# Stepwise mutation of a minibinder against a Myroides N-acetyltransferase

The target was an N-acetyltransferase from Myroides.

Target sequence: MEIKHEQSESKGVFSAWIDGKKAGEMTYSVAGTAMIIVDSTHVDEAFKGQGIGVKLLNKGVVPFAKEKKVKIMPLCPFVKAQFDRHPELAPMRA

Starting binder sequence: SRNINLRKFIEETIARQESAGEVLASLADITREAVENDYTVEEVVRVAKELIKKKLAGYSKGRLKEIREQAERLVRLNHKRYLREKEAAENQ

Here is the predicted structure of the unmutated complex.
């Protein structure tokens, strides 16, 4: 599985790819200099049950937020649930 | 008159956004401008929540409530941050 990141100054998308097919994506918007808002998670039906959303968050969005020294505001229900269930994510939460 | 200027500014800014995430993200710059113009956090929160309700009227009531609560949190966090920065710059 490959994770790709496309971004501008105001927003970005992390996408997950398996054998050349897009398995899912997670999108965020940049809110000032200290925060990103994770507003959408989509996993293609054919790839459900493989932890795609979790991998997009933990291998894409979270490392990016750490590198940029920004906090995460979970707007998307999936990401909100991940933060609620996993105390180790709390330091990254806005 | 201040409320008219703040309301017009917020309304025009969020009108250009396409998603709930983009609307929320735009509140960071809105709040910075509000601090620069001596608007209180309560003035920004009230107007932002009203205009978000109008802008995102197609969302369910539950989802809209959550978005408006997030908007309030975002405005309060940024207002505090930008006010501290403004005060620090004035004391340099």
């Amino acid at each position: 599985m490959e994770i790709k990141h496309e971004q501008s100054e105001s927003k970005g998308v992390f996408s997950a790819w398996i054998d050349g097919k897009k398995a899912g994506e997670m999108t965020y918007s940049v809110a000032g200099t200290a925060m990103i808002i994770v507003d959408s998670t989509h996993v293609d039906e054919a790839f459900k049950g493989q932890g795609i959303g979790v991998k997009l968050l933990n291998k894409g969005v979270v490392p990016f937020a750490k590198e940029k020294k920004v906090k995460i505001m979970p707007l998307c229900p999936f990401v909100k649930a991940q933060f609620d269930r996993h105390p180790e994510l709390a330091p990254m939460r806005a | 008159s201040r409320n008219i200027n703040l309301r017009k500014f917020i309304e025009e800014t969020i009108a250009r956004q396409e998603s709930a995430g983009e609307v929320l993200a735009s509140l960071a710059d809105i709040t910075r401008e509000a601090v620069e113009n001596d608007y209180t956090v309560e003035e920004v929160v009230r107007v932002a929540k009203e205009l978000i309700k109008k802008k995102l009227a197609g969302y369910s009531k539950g989802r809209l409530k959550e978005i408006r609560e997030q908007a309030e949190r975002l405005v309060r966090l940024n207002h505090k941050r930008y006010l501290r920065e403004k005060e620090a710059a004035e004391n340099q």

All structures and outcomes described here were computed, and none was measured.

## 1. Positions 24 and 73

With L to A at position 24 and R to L at position 73 of the binder, predicted binding was essentially unaffected. In helix 2, L24 had rested against target L75, whereas alanine only grazed target I37. In helix 4, L73 packed on target M73, which the arginine had scarcely reached. Binder R63 and Q70 also gained packing on target P77 and L75, respectively. Gains and losses may have cancelled, and the starting design remained the parent.

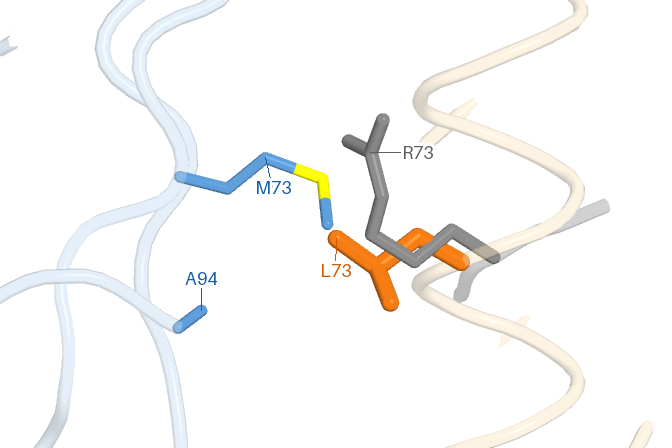
R to L at binder position 73 near target M73 and A94, with the old side chain in gray, the new one in orange and target residues in blue. Throughout, dashed lines are the polar contacts of just the one model drawn; the discussion ignores those that don't recur across predictions.

## 2. Position 63

Checked in silico, R to F at position 63 looked like a downgrade. In helix 4, R63 had both packed on target L75 and hydrogen-bonded to its backbone. Phenylalanine kept the packing, and binder I67 moved against L75 too, but the ring has no hydrogen-bond donor. The added nonpolar contact apparently could not replace the polar one. The mutation was dropped.

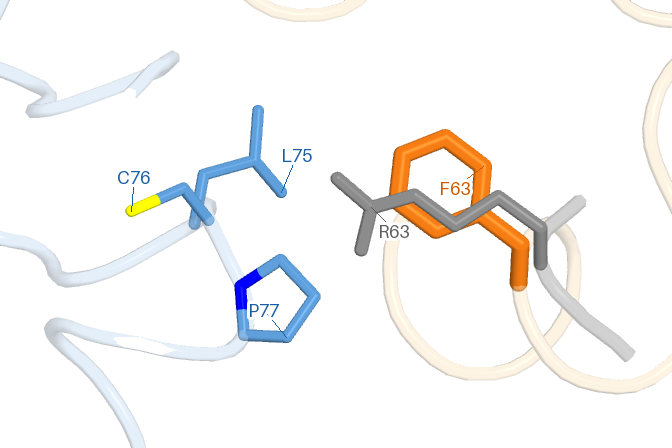
R to F at binder position 63, with target L75, C76 and P77.

## 3. Position 74

Given L to Y at position 74, the binder was expected to bind worse. The helix 4 leucine had lain against target M35 and M73; tyrosine kept M35 but exchanged M73 for A31. Binder S19 gained a hydrogen bond to target D39, and the E22 backbone one to target S29, while A25 lost its packing on target S29 and A28 on target A31. The larger ring may have displaced helix 2. The parent was retained.

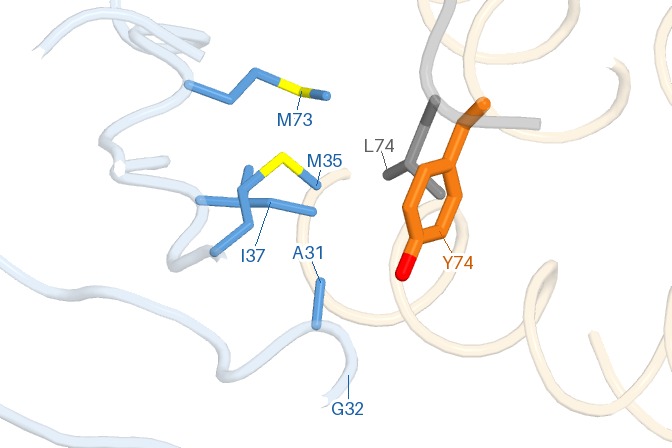
L to Y at binder position 74, with target A31, G32, M35, I37 and M73.

## 4. Position 22

With E to W at position 22, predicted binding suffered. E22, in helix 2, had formed a salt bridge with target K11, whereas the uncharged tryptophan only brushed target K11 and S29. Binder A25 also came away from target S29 and A31. New contacts from binder L77 to target M35 and from R81 to target T33 did not compensate, suggesting that the charge pair helped seat helix 2. The mutation was discarded.

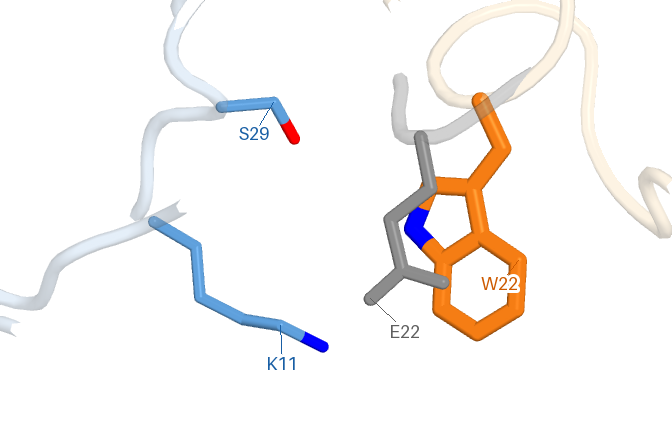
E to W at binder position 22, with target K11 and S29.

## 5. Positions 21 and 82

Evaluated in silico, G to Y at position 21 with Y to Q at position 82 looked like a large downgrade. No reliable binding pose emerged. In the parent, G21 lay close to target S29, I37, D39 and L75, while Y82 just reached target G32. A ring may not have fitted where glycine allowed a close approach, although the two mutations were not separated. Neither was kept.

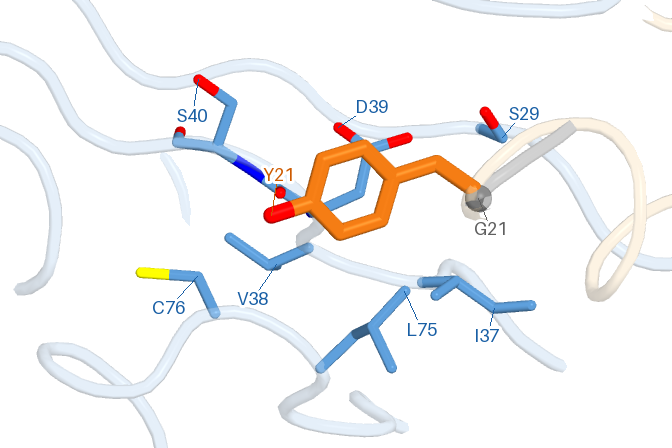
G to Y at binder position 21, laid onto the parent's pose, with target S29, I37, V38, D39, S40, L75 and C76.

## 6. Positions 22 and 24

Given E to Y at position 22 and L to S at position 24, the binder was expected to bind far worse. The complex could not be modelled with confidence. Tyrosine lacks the charge that had paired with target K11, and serine offers little nonpolar surface for target L75. Weakening both neighboring contacts plausibly unsettled helix 2. The parent was unchanged.

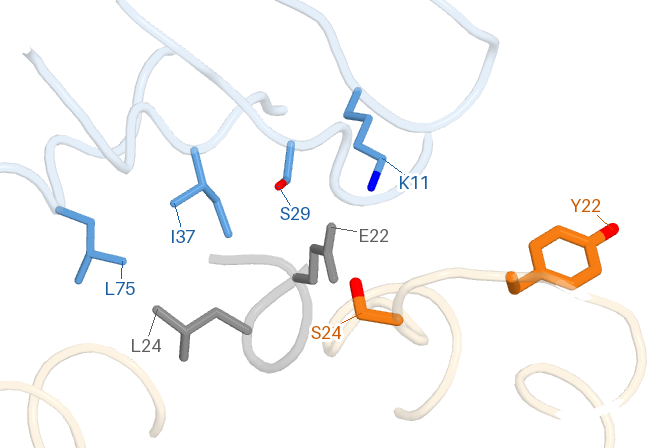
E to Y at binder position 22 and L to S at position 24, laid onto the parent's pose, with target K11, S29, I37 and L75.

## 7. Positions 22 and 24

With E to R at position 22 and L to F at position 24, predicted binding suffered severely. The binder again found no dependable placement. Arginine would put a positive charge near target K11, and phenylalanine would require more room beside target L75 than leucine had. Either could have contributed, and both were dropped.

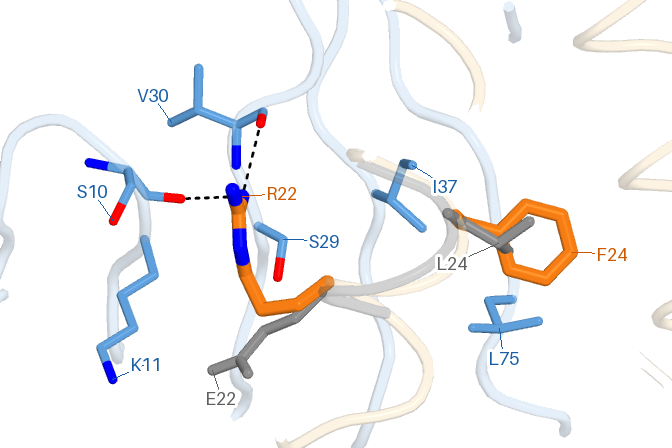
E to R at binder position 22 and L to F at position 24, with target S10, K11, S29, V30, I37 and L75.

## 8. Positions 24 and 74

Checked in silico, L to M at position 24 with L to Y at position 74 looked like a downgrade. The flexible M24 kept target L75 and extended to I37 and M73, while Y74 retained target M35 and M73. The binder gained hydrogen bonds to target D39 and S29, but A25 and A28 lost the same packing as in step 3. That recurrence pointed to the tyrosine, whose effect methionine apparently did not offset. The pair was not carried forward.

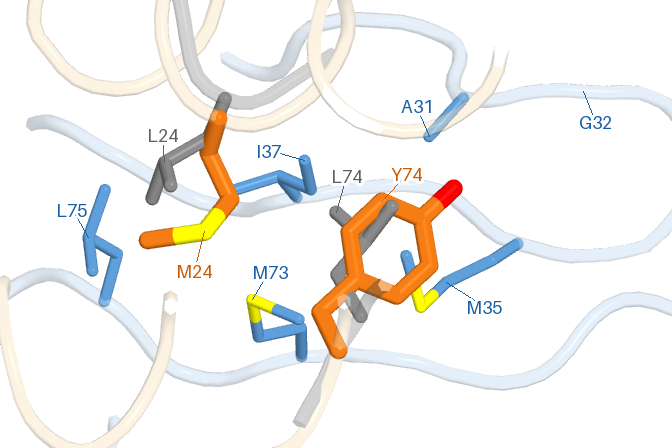
L to Y at binder position 74 and L to M at position 24, with target A31, G32, M35, I37, M73 and L75.

## 9. Position 67

Given I to E at position 67, the binder was expected to bind far worse. No trustworthy pose was obtained, although I67, in helix 4, had made only glancing contact with target L75. So slight a contact did not explain the result. A carboxylate may have been costly to bury beside the leucine, or isoleucine may have supported the binder's own fold. The parent was kept.

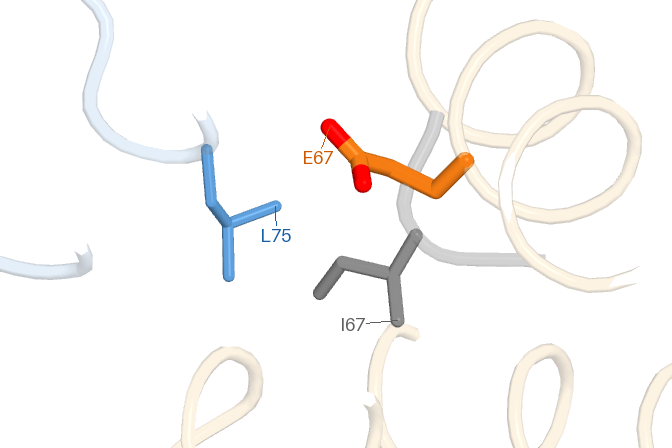
I to E at binder position 67, with target L75.

## 10. Position 63

With R to P at position 63, predicted binding fell sharply. Both the hydrogen bond and the packing with target L75 disappeared, and proline made no persistent contact in their place. This loss was more complete than with phenylalanine, and proline may also have distorted helix 4. The mutation was discarded.

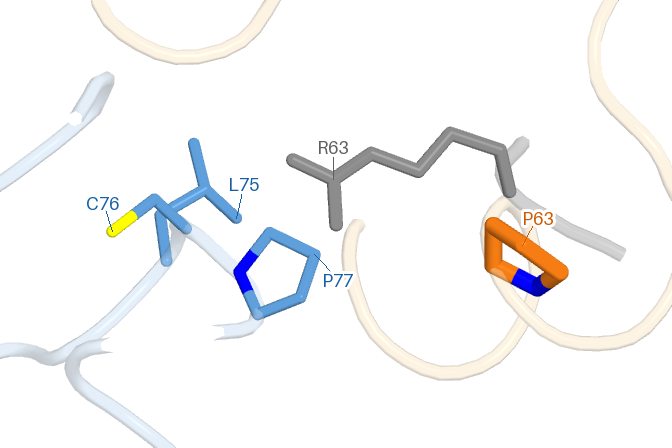
R to P at binder position 63, with target L75, C76 and P77.

## 11. Positions 32 and 81

Evaluated in silico, R to E at position 32 with R to E at position 81 looked like an upgrade. Binder position 32, in helix 2, had no lasting target contact with either side chain, and position 81, in helix 4, only skimmed target T33 and A34 before and after. The gains arose elsewhere: binder L77 packed on target M35, and E85 hydrogen-bonded to target T33. The altered charge may have let this end of helix 4 settle closer, but neither mutation could be credited alone. The double mutant became the parent.

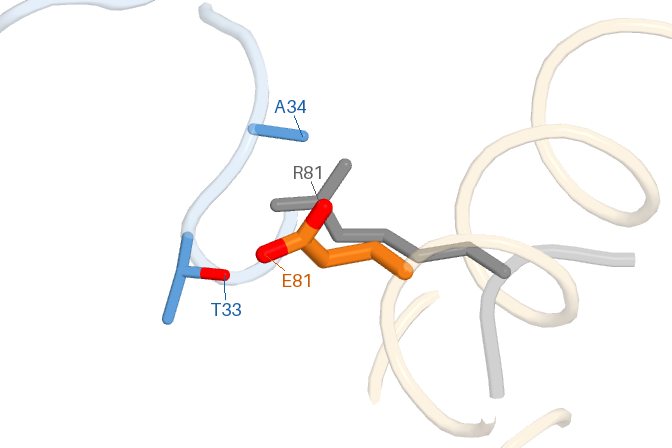
R to E at binder position 81, with target T33 and A34.

## 12. Positions 25 and 28

Given A to R at position 25 and A to V at position 28, the binder was expected to bind far worse. Both helix 2 alanines had sat against target A31, with A25 also meeting target S29. R25 traded that packing for a hydrogen bond to the target V30 backbone, and V28 covered target A31 and G32. Binder Q70 gained contacts with target P74 and L75, but the salt bridge from E22 to target K11 broke, and binder R73 approached the like-charged target R93. The larger side chains probably shifted a closely fitted helix. Neither was kept.

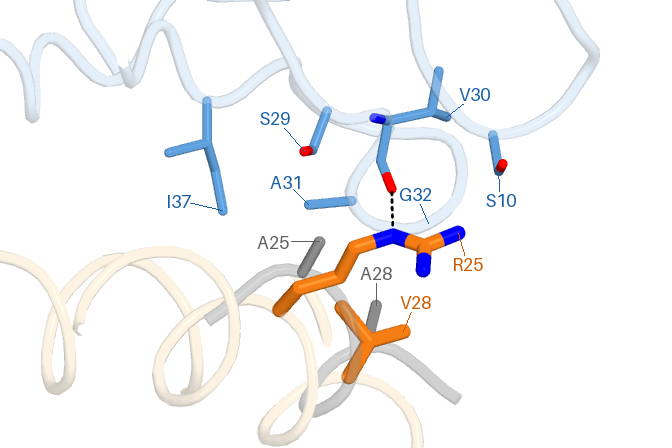
A to R at binder position 25 and A to V at position 28, with target S10, S29, V30, A31, G32 and I37.

## 13. Positions 63 and 85

With R to Y at position 63 and E to W at position 85, predicted binding weakened. Like phenylalanine, Y63 packed on target L75 without bonding to its backbone. W85 gave up the hydrogen bond to target T33 and found no stable partner. Each mutation thus removed a polar contact, and their shares of the decline were unresolved. The parent was retained.

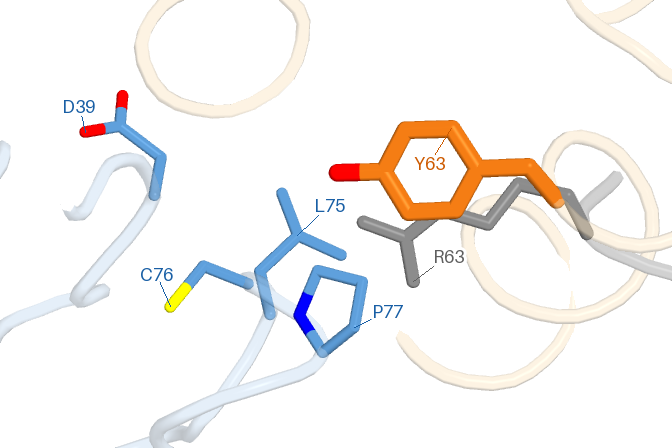
R to Y at binder position 63, with target D39, L75, C76 and P77.

## 14. Positions 63 and 67

Checked in silico, R to S at position 63 with I to V at position 67 looked like a large downgrade. Serine, probably too short, lost both interactions with target L75, while V67 grazed that residue much as isoleucine had. The result resembled that of proline and implicated position 63, though a contribution from valine could not be excluded. Both mutations were dropped.

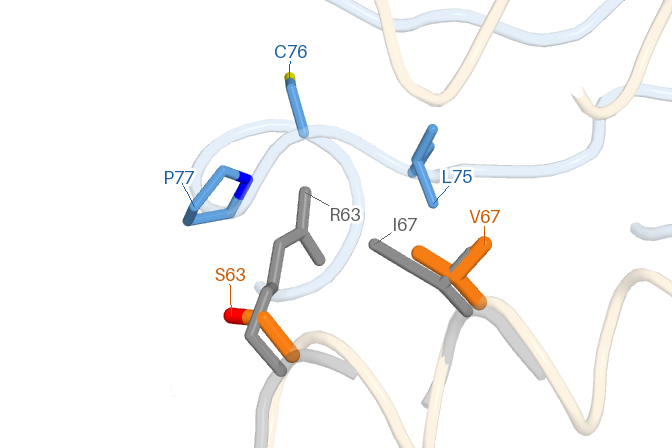
R to S at binder position 63 and I to V at position 67, with target L75, C76 and P77.

## 15. Positions 28 and 81

Given A to Y at position 28 and E to S at position 81, the binder was expected to bind far worse. Y28 spread from target A31 onto G32, and S81 lost the light contact with target T33 and A34. Hydrogen bonds to target D39 and S29 appeared, but binder L74, L77 and E85 lost their contacts with target I37, M35 and T33, respectively. Bulk at position 28 may have pried helix 4 away, or the glutamate may have been needed to position it. The parent was unchanged.

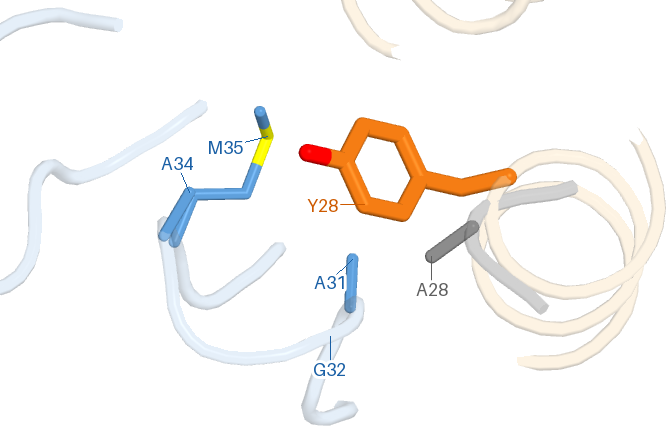
A to Y at binder position 28, with target A31, G32, A34 and M35.

## 16. Positions 20 and 70

With A to W at position 20 and Q to F at position 70, predicted binding suffered severely. W20 made only marginal contact with target L75, as alanine had. In helix 4, F70 extended the glutamine's packing on target M73 to P74 and L75. The binder E22 backbone also bonded to target S29, and E81 packed on target A34. These added contacts did not account for the decline, and the pair was discarded.

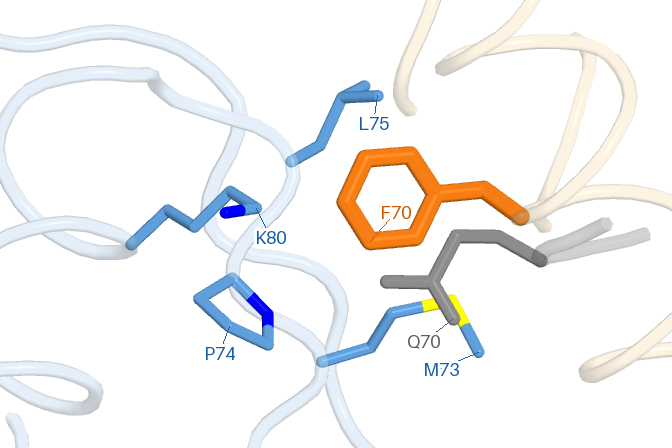
Q to F at binder position 70, with target M73, P74, L75 and K80.

## 17. Position 73

Evaluated in silico, R to I at position 73 looked like a downgrade. Arginine had lightly touched target M73 and A94, whereas isoleucine packed on M73 alone. Binder Q70 gained a hydrogen bond to the target P74 backbone, and L74 met target A31. The contacts gave no clear cause, although β-branched isoleucine suits a helix less well than arginine or the leucine of step 1. The mutation was not kept.

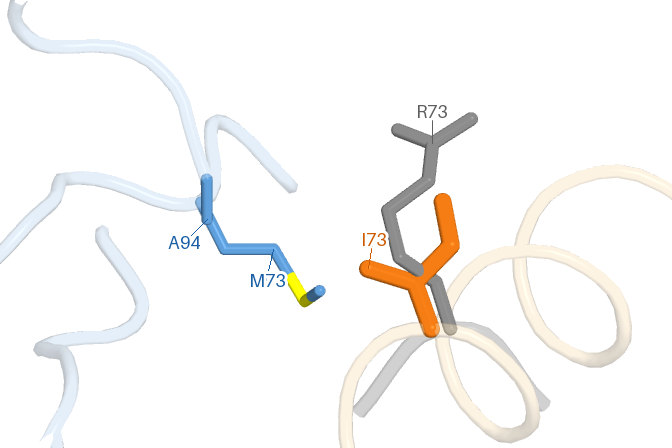
R to I at binder position 73, with target M73 and A94.

## 18. Position 66

Given E to Y at position 66, the binder was expected to bind better. The helix 4 glutamate had scarcely reached target K80. Tyrosine packed on target L75 and K80 and hydrogen-bonded to target R93 and the P74 backbone. Binder Q70 also gained packing on target L75, and R73 on target A94. A ring with a polar tip apparently suited this site, where nonpolar surface adjoins hydrogen-bonding groups. The mutation was kept.

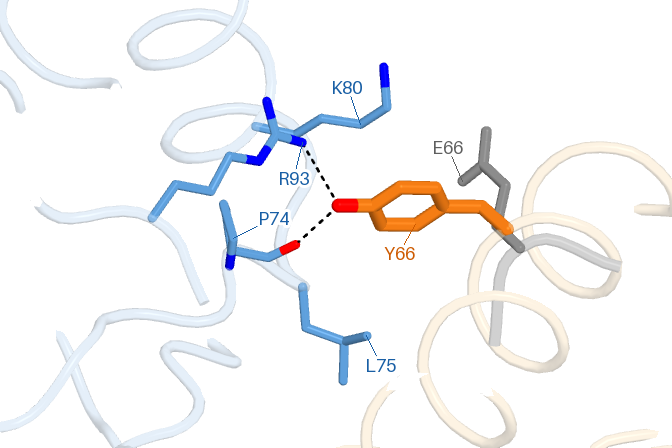
E to Y at binder position 66, with target P74, L75, K80 and R93.

## Final design and the target's preferences

The best design carried R to E at positions 32 and 81 and E to Y at position 66. Its interface was modelled with confidence, and it was predicted to bind far better than the starting design.

Final binder sequence: SRNINLRKFIEETIARQESAGEVLASLADITEEAVENDYTVEEVVRVAKELIKKKLAGYSKGRLKYIREQAERLVRLNHKEYLREKEAAENQ

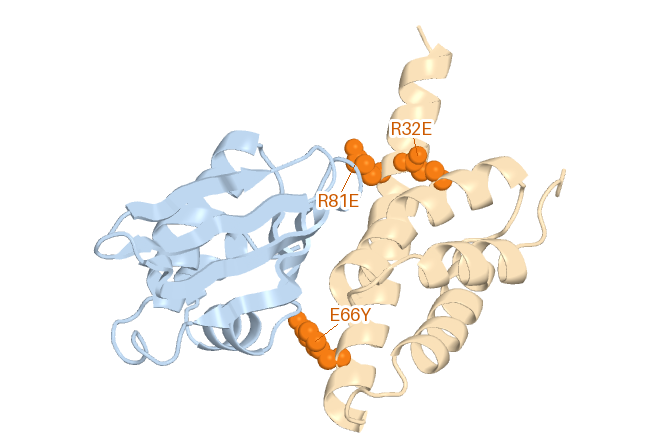
The whole final complex, with the target in pale blue, the binder in pale orange and side chains that differ from the start as orange spheres.

The predictions favored a binder whose helix 4 covered target M35 and the stretch from M73 to P77 with both packing and backbone hydrogen bonds. Position 63 was best served by arginine, which bonded to the target L75 backbone, and position 66 by tyrosine, which joined target P74, L75, K80 and R93. Binder L74 and L77 supplied aliphatic surface for target M35, while Q70 and R73 lay against target M73, with R73 also bonding to the target A94 backbone. Glutamates at binder positions 32 and 81 were favored as a pair, accompanied by a hydrogen bond from E85 to target T33.

Along helix 2, the predictions favored glutamate at position 22 opposite target K11, and small residues at positions 21, 25 and 28, though the evidence for small size came from paired mutations. Binder L24 packed on target L75 but could give way to alanine alongside L73. Just before this helix, S19 bonded to target D39.

The changes to avoid, on these predictions, were replacing R63 or E22, adding bulk where helix 2 met target S29 and A31, and introducing glutamate at position 67, isoleucine at 73 or tyrosine at 74. Extra contacts alone did not indicate stronger predicted binding, particularly when established ones were lost.